The target was a NIPSNAP domain-containing protein from Actinomycetes, with this sequence: MITCVVEYVIDPSKIDAFERFGRRWIELVNRHGGTHHGYFLPAEGASDKALALFSFPSLAAYEEYRALFGVHPDFVEADRIRDESGCVLRYERTFMRPLLPEPPDEG

The starting design was a minibinder of 65 residues: GRKITEEEFIVLGMSFYKAVMATGDMELVLNEVRAALRKEFDKEETEKIIEMLRVALERNERSPH

Computed backbone of the complex, before any changes:
């Protein structure tokens, strides 16, 4: 399992557009072989930082998902939210190996 | 003539992306795709599809996800 971590710098005046963008990408990841762990938005402190985490079973599975970009109309439309609003000022993407907590086993 | 469907274009576009990533040579792959498309589509539709593939790859390369 591999986890993609996306660190965003956003325009705080465009937070509603960023939320629409995030909701669309949560759905796209979940429908196309991934597991989205959520978007994390400004609350206290910095007003312009956001985070998204999502996982795929492998980099090969991620590449299958990636092949839809620019082709599948749902992906094109999700990119348009960002492009037209200008809600994302910049981003950084890092792939990491997850170390997740063990599930509770209390019966 | 025959027109490409959305579902056909999605499948073609995914295959195109993977071939470009494997070869590192978009124009080589486009020429091979053009030859294959001409077996089923007329010249006008073929060149439209080729342009759609160029746009799709450019958009893919700009996406953060």
């Amino acid at each position: 399992m591999i986890t993609c971590v996306v660190e965003y710098v956003i325009d705080p005046s465009k937070i509603d557009a960023f939320e629409r963008f995030g909701r669309r990408w949560i759905e796209l990841v979940n429908r196309h072989g991934g597991t989205h762990h959520g978007y994390f938005l400004p609350a206290e402190g910095a007003s312009d930082k956001a985070l998204a985490l999502f996982s795929f079973p492998s980099l090969a599975a991620y590449e299958e998902y990636r092949a839809l970009f620019g082709v599948h109309p749902d992906f094109v439309e999700a990119d348009r939210i960002r492009d037209e609003s200008g809600c994302v000022l910049r981003y950084e993407r890092t792939f990491m190996r997850p170390l997740l907590p063990e599930p509770p086993d209390e019966g | 003539g025959r027109k490409i469907t959305e579902e056909e274009f999605i499948v073609l576009g995914m295959s195109f992306y993977k071939a470009v990533m494997a070869t590192g040579d978009m124009e080589l792959v486009l020429n091979e795709v053009r030859a294959a498309l001409r077996k089923e589509f007329d010249k006008e539709e073929t060149e439209k599809i080729i342009e759609m593939l160029r746009v799709a790859l450019e958009r893919n390369e700009r996406s953060p996800h």

Let's begin with the site. The binder's first and third helices lay against the target's stretch from Glu63 to Pro73, which runs from a helix through a short loop. The binder's tail reached a pocket lined by target aromatics, including Tyr8, Phe21, Trp25 and Phe69. Every structure and outcome here was computed, with predictions standing in for laboratory measurements. Each variant was built on the best design so far, the incumbent, and compared with it.

The first variant, p.His65Phe, scored level with the starting design and was set aside. At the tip of the tail, histidine had hydrogen-bonded to target Tyr8 and, through backbone, to Tyr62. Phenylalanine lost those bonds, kept target Trp25 and Phe69 as neighbours, and traded Phe21 for Val6. Its greasier ring may have offset the missing polar contacts.

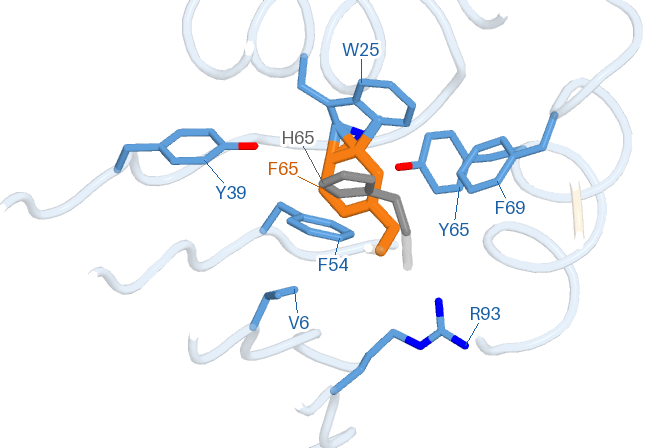
The p.His65Phe swap, with the old side chain gray, the new one orange, and target residues including Val6, Trp25 and Phe69 blue. These views use one predicted model apiece and draw its polar contacts as dashes; the discussion ignores those that don't recur across predictions.

Nearby in the tail, p.Ser63Ala left predicted affinity about the same. Alanine kept serine's contact with target Phe69 and the backbone bond to Arg66, and added a backbone bond to Tyr91. The hydroxyl seemed dispensable in this setting, and the incumbent stayed.

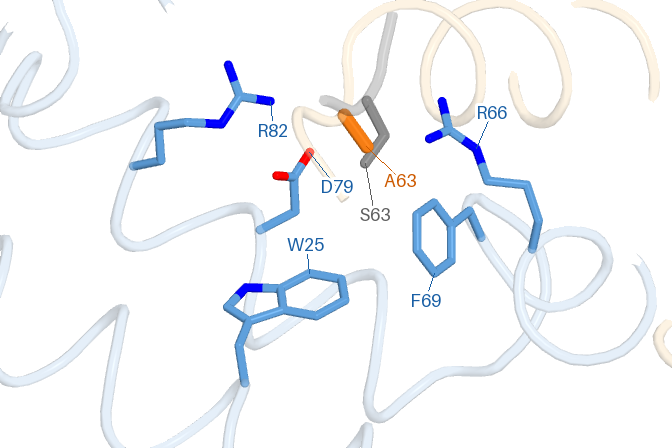
The p.Ser63Ala swap beside target Arg66, Phe69 and Asp79.

In the third helix, p.Ala56Lys gave a poorer predicted binder. Alanine had rested against target Gly70, whereas with lysine the binder could not be placed reliably. Glycine lets a partner approach the backbone closely, so a long, charged side chain may have lacked room.

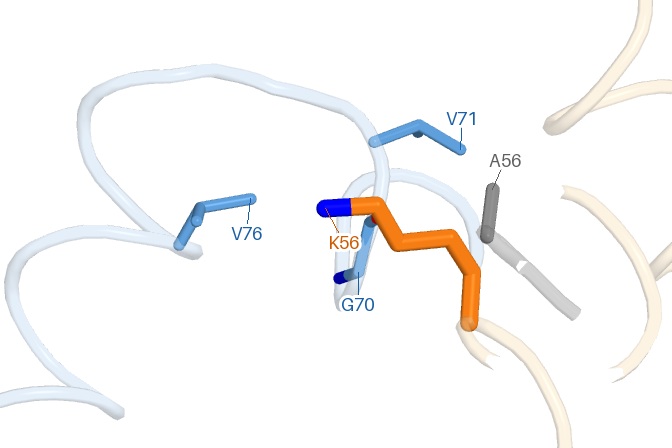
The p.Ala56Lys swap with target Gly70, Val71 and Val76.

One turn along, p.Arg59Leu made no appreciable difference and was not kept. Leucine lay against target Gly70, as arginine had. Elsewhere, binder Ser63 gained a backbone bond to target Arg93, and binder Arg62 formed a salt bridge with target Asp83 but approached the like-charged Arg82. Those effects may have cancelled.

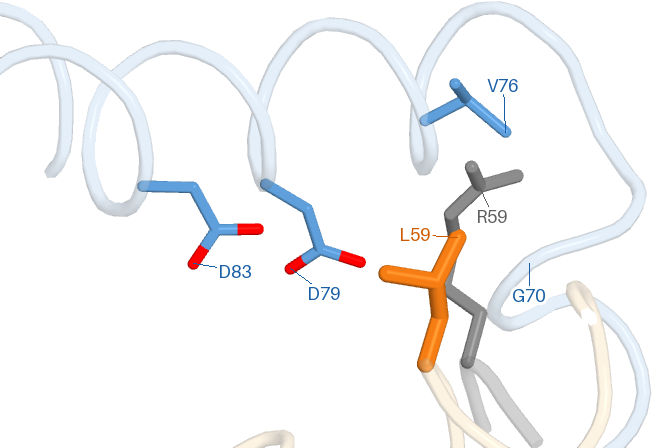
The p.Arg59Leu swap near target Gly70, Val76 and Asp83.

Back at the tip, with p.His65Gln, predicted affinity rose. Histidine's contact with target Phe21 went, but glutamine still touched Trp25 and Phe69 and also reached Phe54 and Tyr65. It hydrogen-bonded to target Tyr62 and Tyr65, with backbone bonds to Tyr8 and Tyr39, while binder Ser63 gained bonds to target Asp79 and Arg93. A flexible amide, able to donate and accept hydrogen bonds, plausibly suited a pocket so rich in tyrosines. This variant became the incumbent.

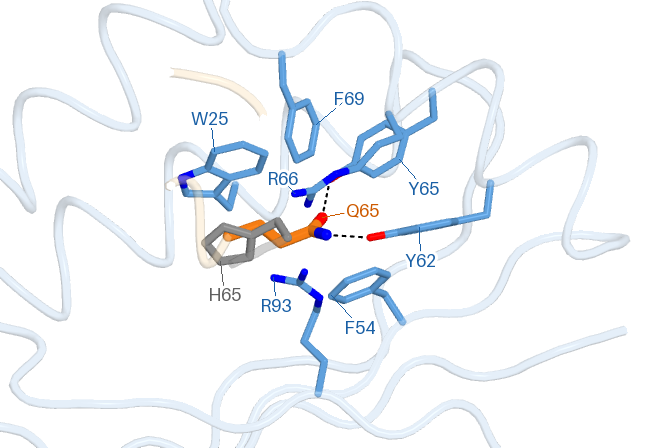
The p.His65Gln swap among target Trp25, Phe54, Tyr62 and Tyr65.

The variant p.Met26Glu scored alongside the incumbent without replacing it. This position sat in the second helix, where neither side chain made lasting contact with the target, which probably explains why the new charge mattered so little.

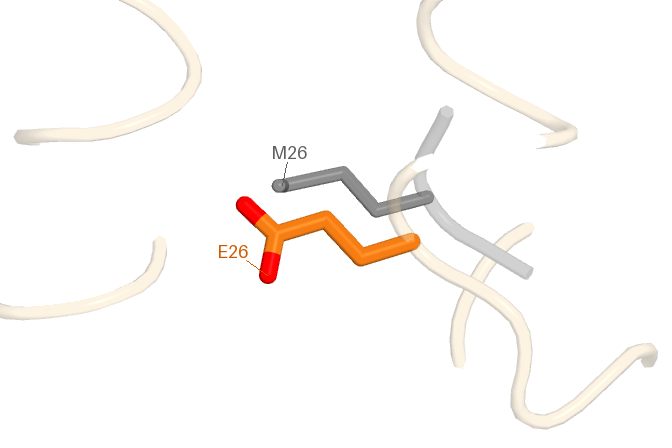
The p.Met26Glu swap, with no target residue close enough to draw.

With p.Glu6Phe, in the first helix, the modelled interface deteriorated. Both side chains touched target Pro73. Binder Ile10 lost its contact with target His72, while binder Arg59 gained a hydrogen bond to the backbone of target Gly70. These mixed changes did not clearly explain the decline.

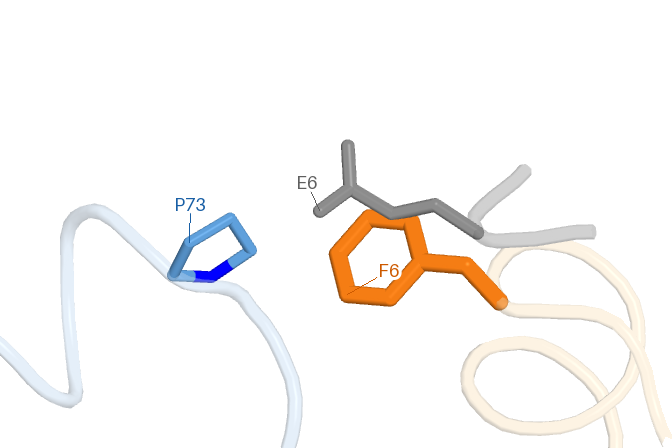
The p.Glu6Phe swap next to target Pro73.

The pair p.Ile10Leu + p.Ala56Arg scored far below the incumbent. In the first helix, Ile10 had touched target Val71 and His72, while binder Ala56 had met Gly70 in the same target loop. Afterwards there was no dependable bound arrangement to inspect. You might suspect arginine, given the earlier lysine result, but leucine's different branching could also have contributed.

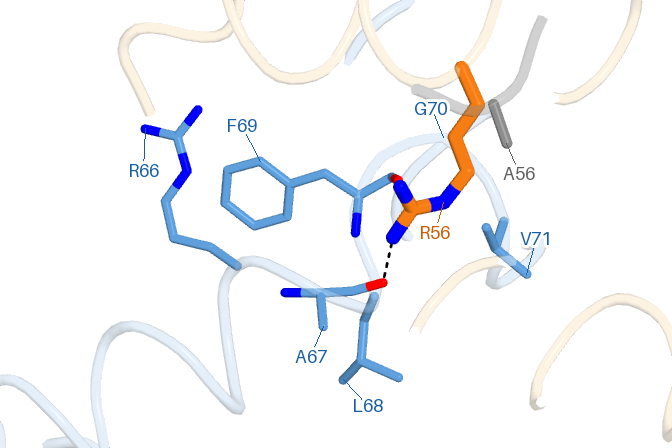
The p.Ala56Arg swap beside target Phe69, Gly70 and Val71.

Another pair, p.Ile10Gln + p.Gln65Tyr, was a poorer predicted binder. Glutamine at binder position 10 only grazed the target loop that isoleucine had leaned on. At the tip, tyrosine lay among target Val6, Tyr8, Phe21, Trp25 and Phe54, but glutamine's polar network gave way to a backbone bond with target Tyr65. Binder Ser63 also lost its bond to target Arg93. Either swap could have been responsible.

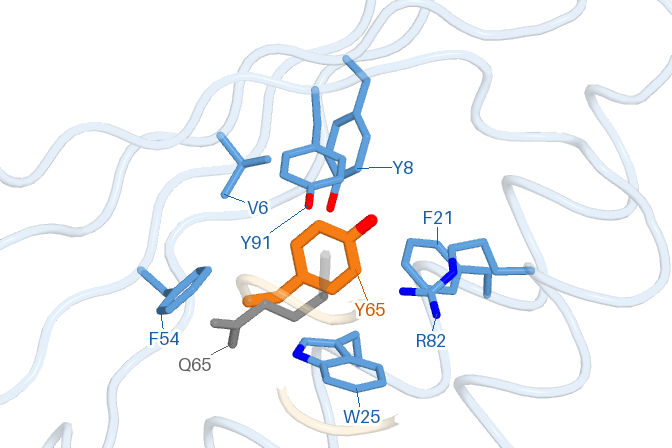
The p.Gln65Tyr swap among target Tyr8, Phe21, Trp25 and Phe54.

Late in the third helix, p.Asn60Gln left predicted affinity essentially unchanged. Asparagine had hydrogen-bonded to both the side chain and backbone of target Arg66. The longer glutamine kept a backbone bond there and the contact with Phe69, but reached to the backbone of target Ala67. Binder Arg59 picked up target Arg66, Phe69 and Asp79. It looked like an even trade, and asparagine stayed.

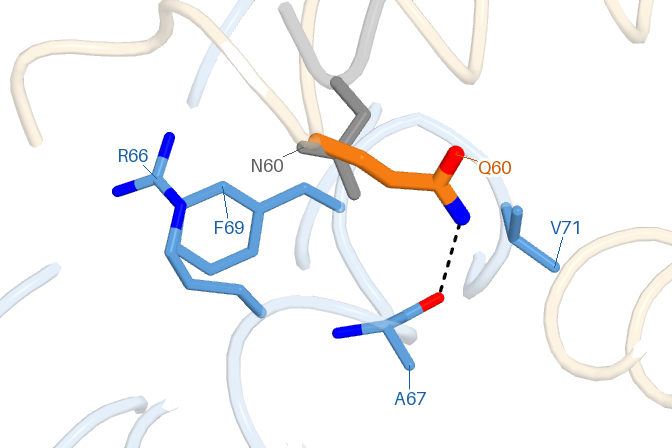
The p.Asn60Gln swap with target Arg66, Ala67 and Phe69.

The variant p.Gln65Trp scored on a par with the incumbent. Tryptophan gave up most of glutamine's hydrogen bonding and spread across target Val6, Tyr8, Phe21, Trp25, Arg82 and Tyr91, while the neighbouring tail residues rearranged their bonds. Broad packing apparently could substitute for the polar network, although glutamine was retained.

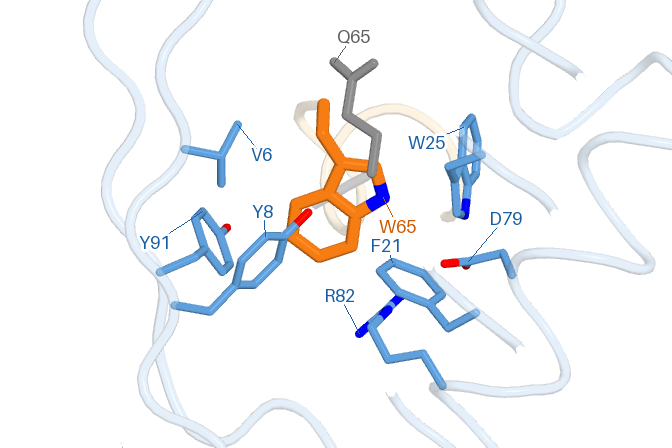
The p.Gln65Trp swap among target Tyr8, Phe21, Trp25 and Tyr91.

With p.Ser63Met, the modelled interface improved. Serine had touched target Phe69 and hydrogen-bonded to Asp79. Methionine gave up that bond, kept the backbone bond to Arg93, and settled against target Trp25, Phe69, Phe75 and Asp79. Alanine had changed little here, albeit in an earlier design, so the gain probably came from a nonpolar side chain long enough to reach the aromatic rings. The swap was carried forward.

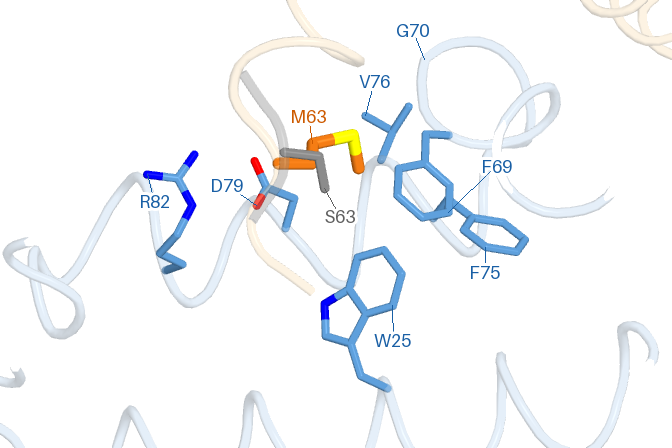
The p.Ser63Met swap beside target Trp25, Phe69, Phe75 and Asp79.

Next, p.Met14Ala + p.Pro64Ala scored above the incumbent and replaced it. In the first helix, binder position 14 kept target Ala67 but let go of Leu68. In the tail, position 64 kept target Tyr91 but let go of Arg82, and binder Met63 lost its backbone bond to target Arg93. Lost contacts hardly explain a gain. Removing proline may have let the tail settle more comfortably, but neither swap was tested alone.

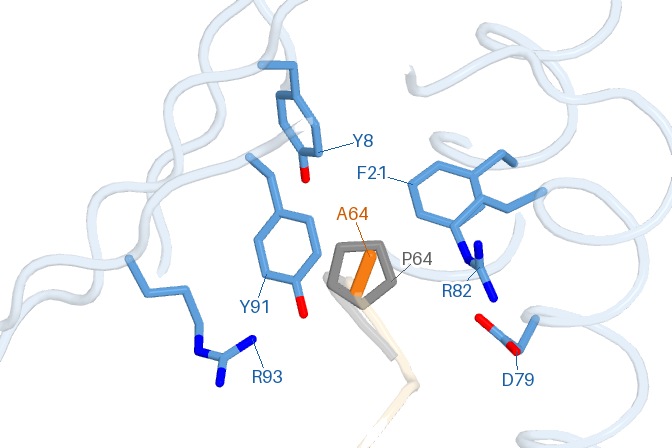
The p.Pro64Ala swap near target Arg82, Tyr91 and Arg93.

With p.Met63Ser + p.Gln65His, which restored two starting residues, predicted affinity fell sharply. Serine regained its bond to target Asp79 but lacked methionine's reach to Trp25 and Phe75. Histidine bonded to target Tyr39 and Tyr65 but lost glutamine's contacts with Tyr62 and Phe69. New backbone bonds formed along the tail, while binder Arg59 lost its bond to target Gly70. The result agreed with the earlier single swaps, though the loss could not be divided between the two.

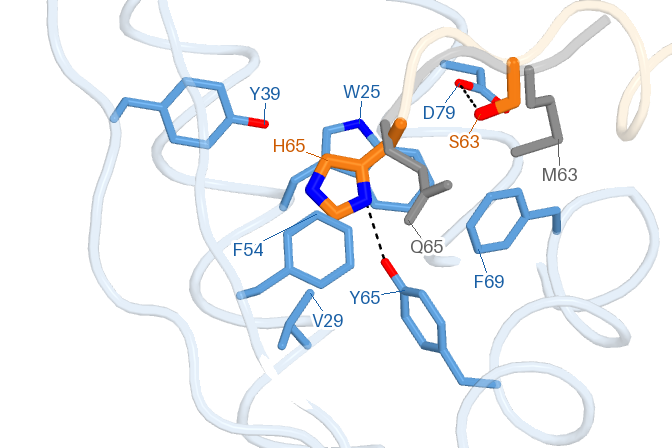
The p.Met63Ser + p.Gln65His swaps among target Trp25, Tyr39, Tyr65 and Phe69.

The variant p.Ile10Val + p.Gln65Asn scored below the incumbent. Each side chain was smaller by one carbon. Valine kept target Val71 and His72 but no longer reached Pro73. Asparagine still bonded to target Tyr39 and Tyr65 but lost Tyr62 and Phe69, as the tail's backbone bonds shifted. Insufficient reach at either position was a plausible cause.

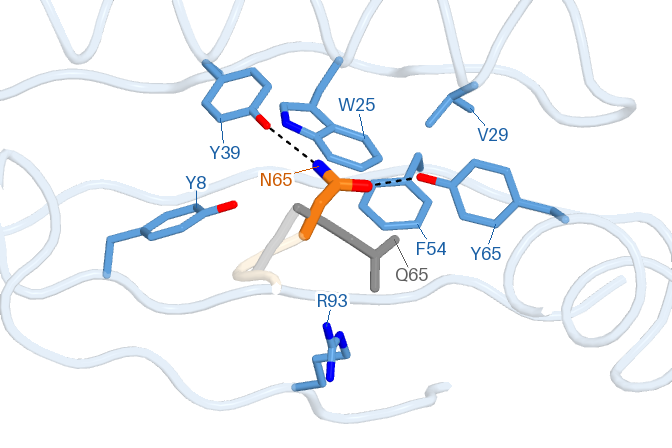
The p.Gln65Asn swap among target Trp25, Tyr39, Phe54 and Tyr65.

With p.Ala64Gly, predicted affinity fell. Alanine had rested on target Tyr91, whereas glycine only brushed Tyr91 and Arg93. Losing the methyl group probably cost some packing, and it may also have left the tail too flexible.

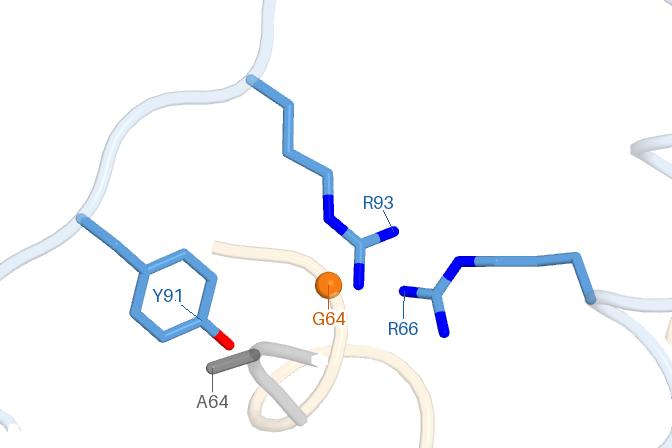
The p.Ala64Gly swap, with the old binder laid onto the new pose, near target Arg66, Tyr91 and Arg93.

That left p.Met14Ala + p.Ser63Met + p.Pro64Ala + p.His65Gln as the best design overall, a far better predicted binder than the start, with a confidently modelled interface. Here is its sequence: GRKITEEEFIVLGASFYKAVMATGDMELVLNEVRAALRKEFDKEETEKIIEMLRVALERNERMAQ

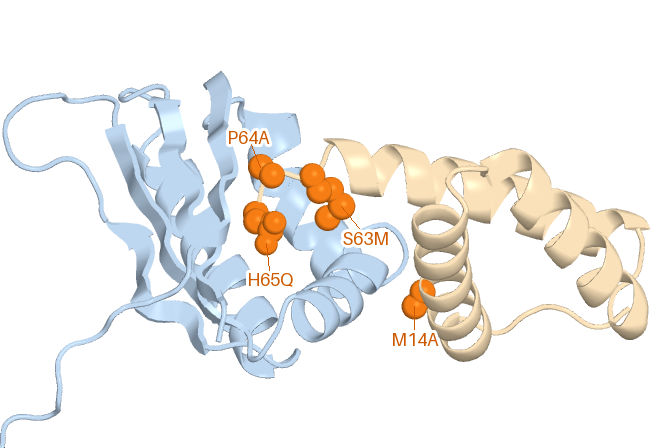
The whole final complex, with the target pale blue, the binder pale orange, and side chains that differ from the start as orange spheres.

So what did this target want from a binder? Above all, the predictions favored a tail fitted to its aromatic pocket. At binder position 63, that meant a long, nonpolar methionine reaching target Trp25, Phe69 and Phe75. At binder position 65, it meant glutamine bonding to the target's tyrosines, with tryptophan's broad packing a comparable option where it was tried and histidine a poorer one. Between them, alanine was preferred to glycine, and its advantage over proline appeared only together with alanine at position 14.

The helices supplied the rest of the modelled interface. Binder Phe9 and Ile10 offered nonpolar surface around target Val71, and the small Ala56 sat against target Gly70. Binder Asn60 bonded to target Arg66, though glutamine served about equally well, as did leucine in place of Arg59. Binder Tyr17 and Lys18, never varied, paired with target Glu63 and Glu64 respectively.

The predictions argued against long, positively charged side chains at binder position 56 and against phenylalanine at position 6. They also leaned toward keeping Ile10, with the caution that every replacement there came alongside another swap.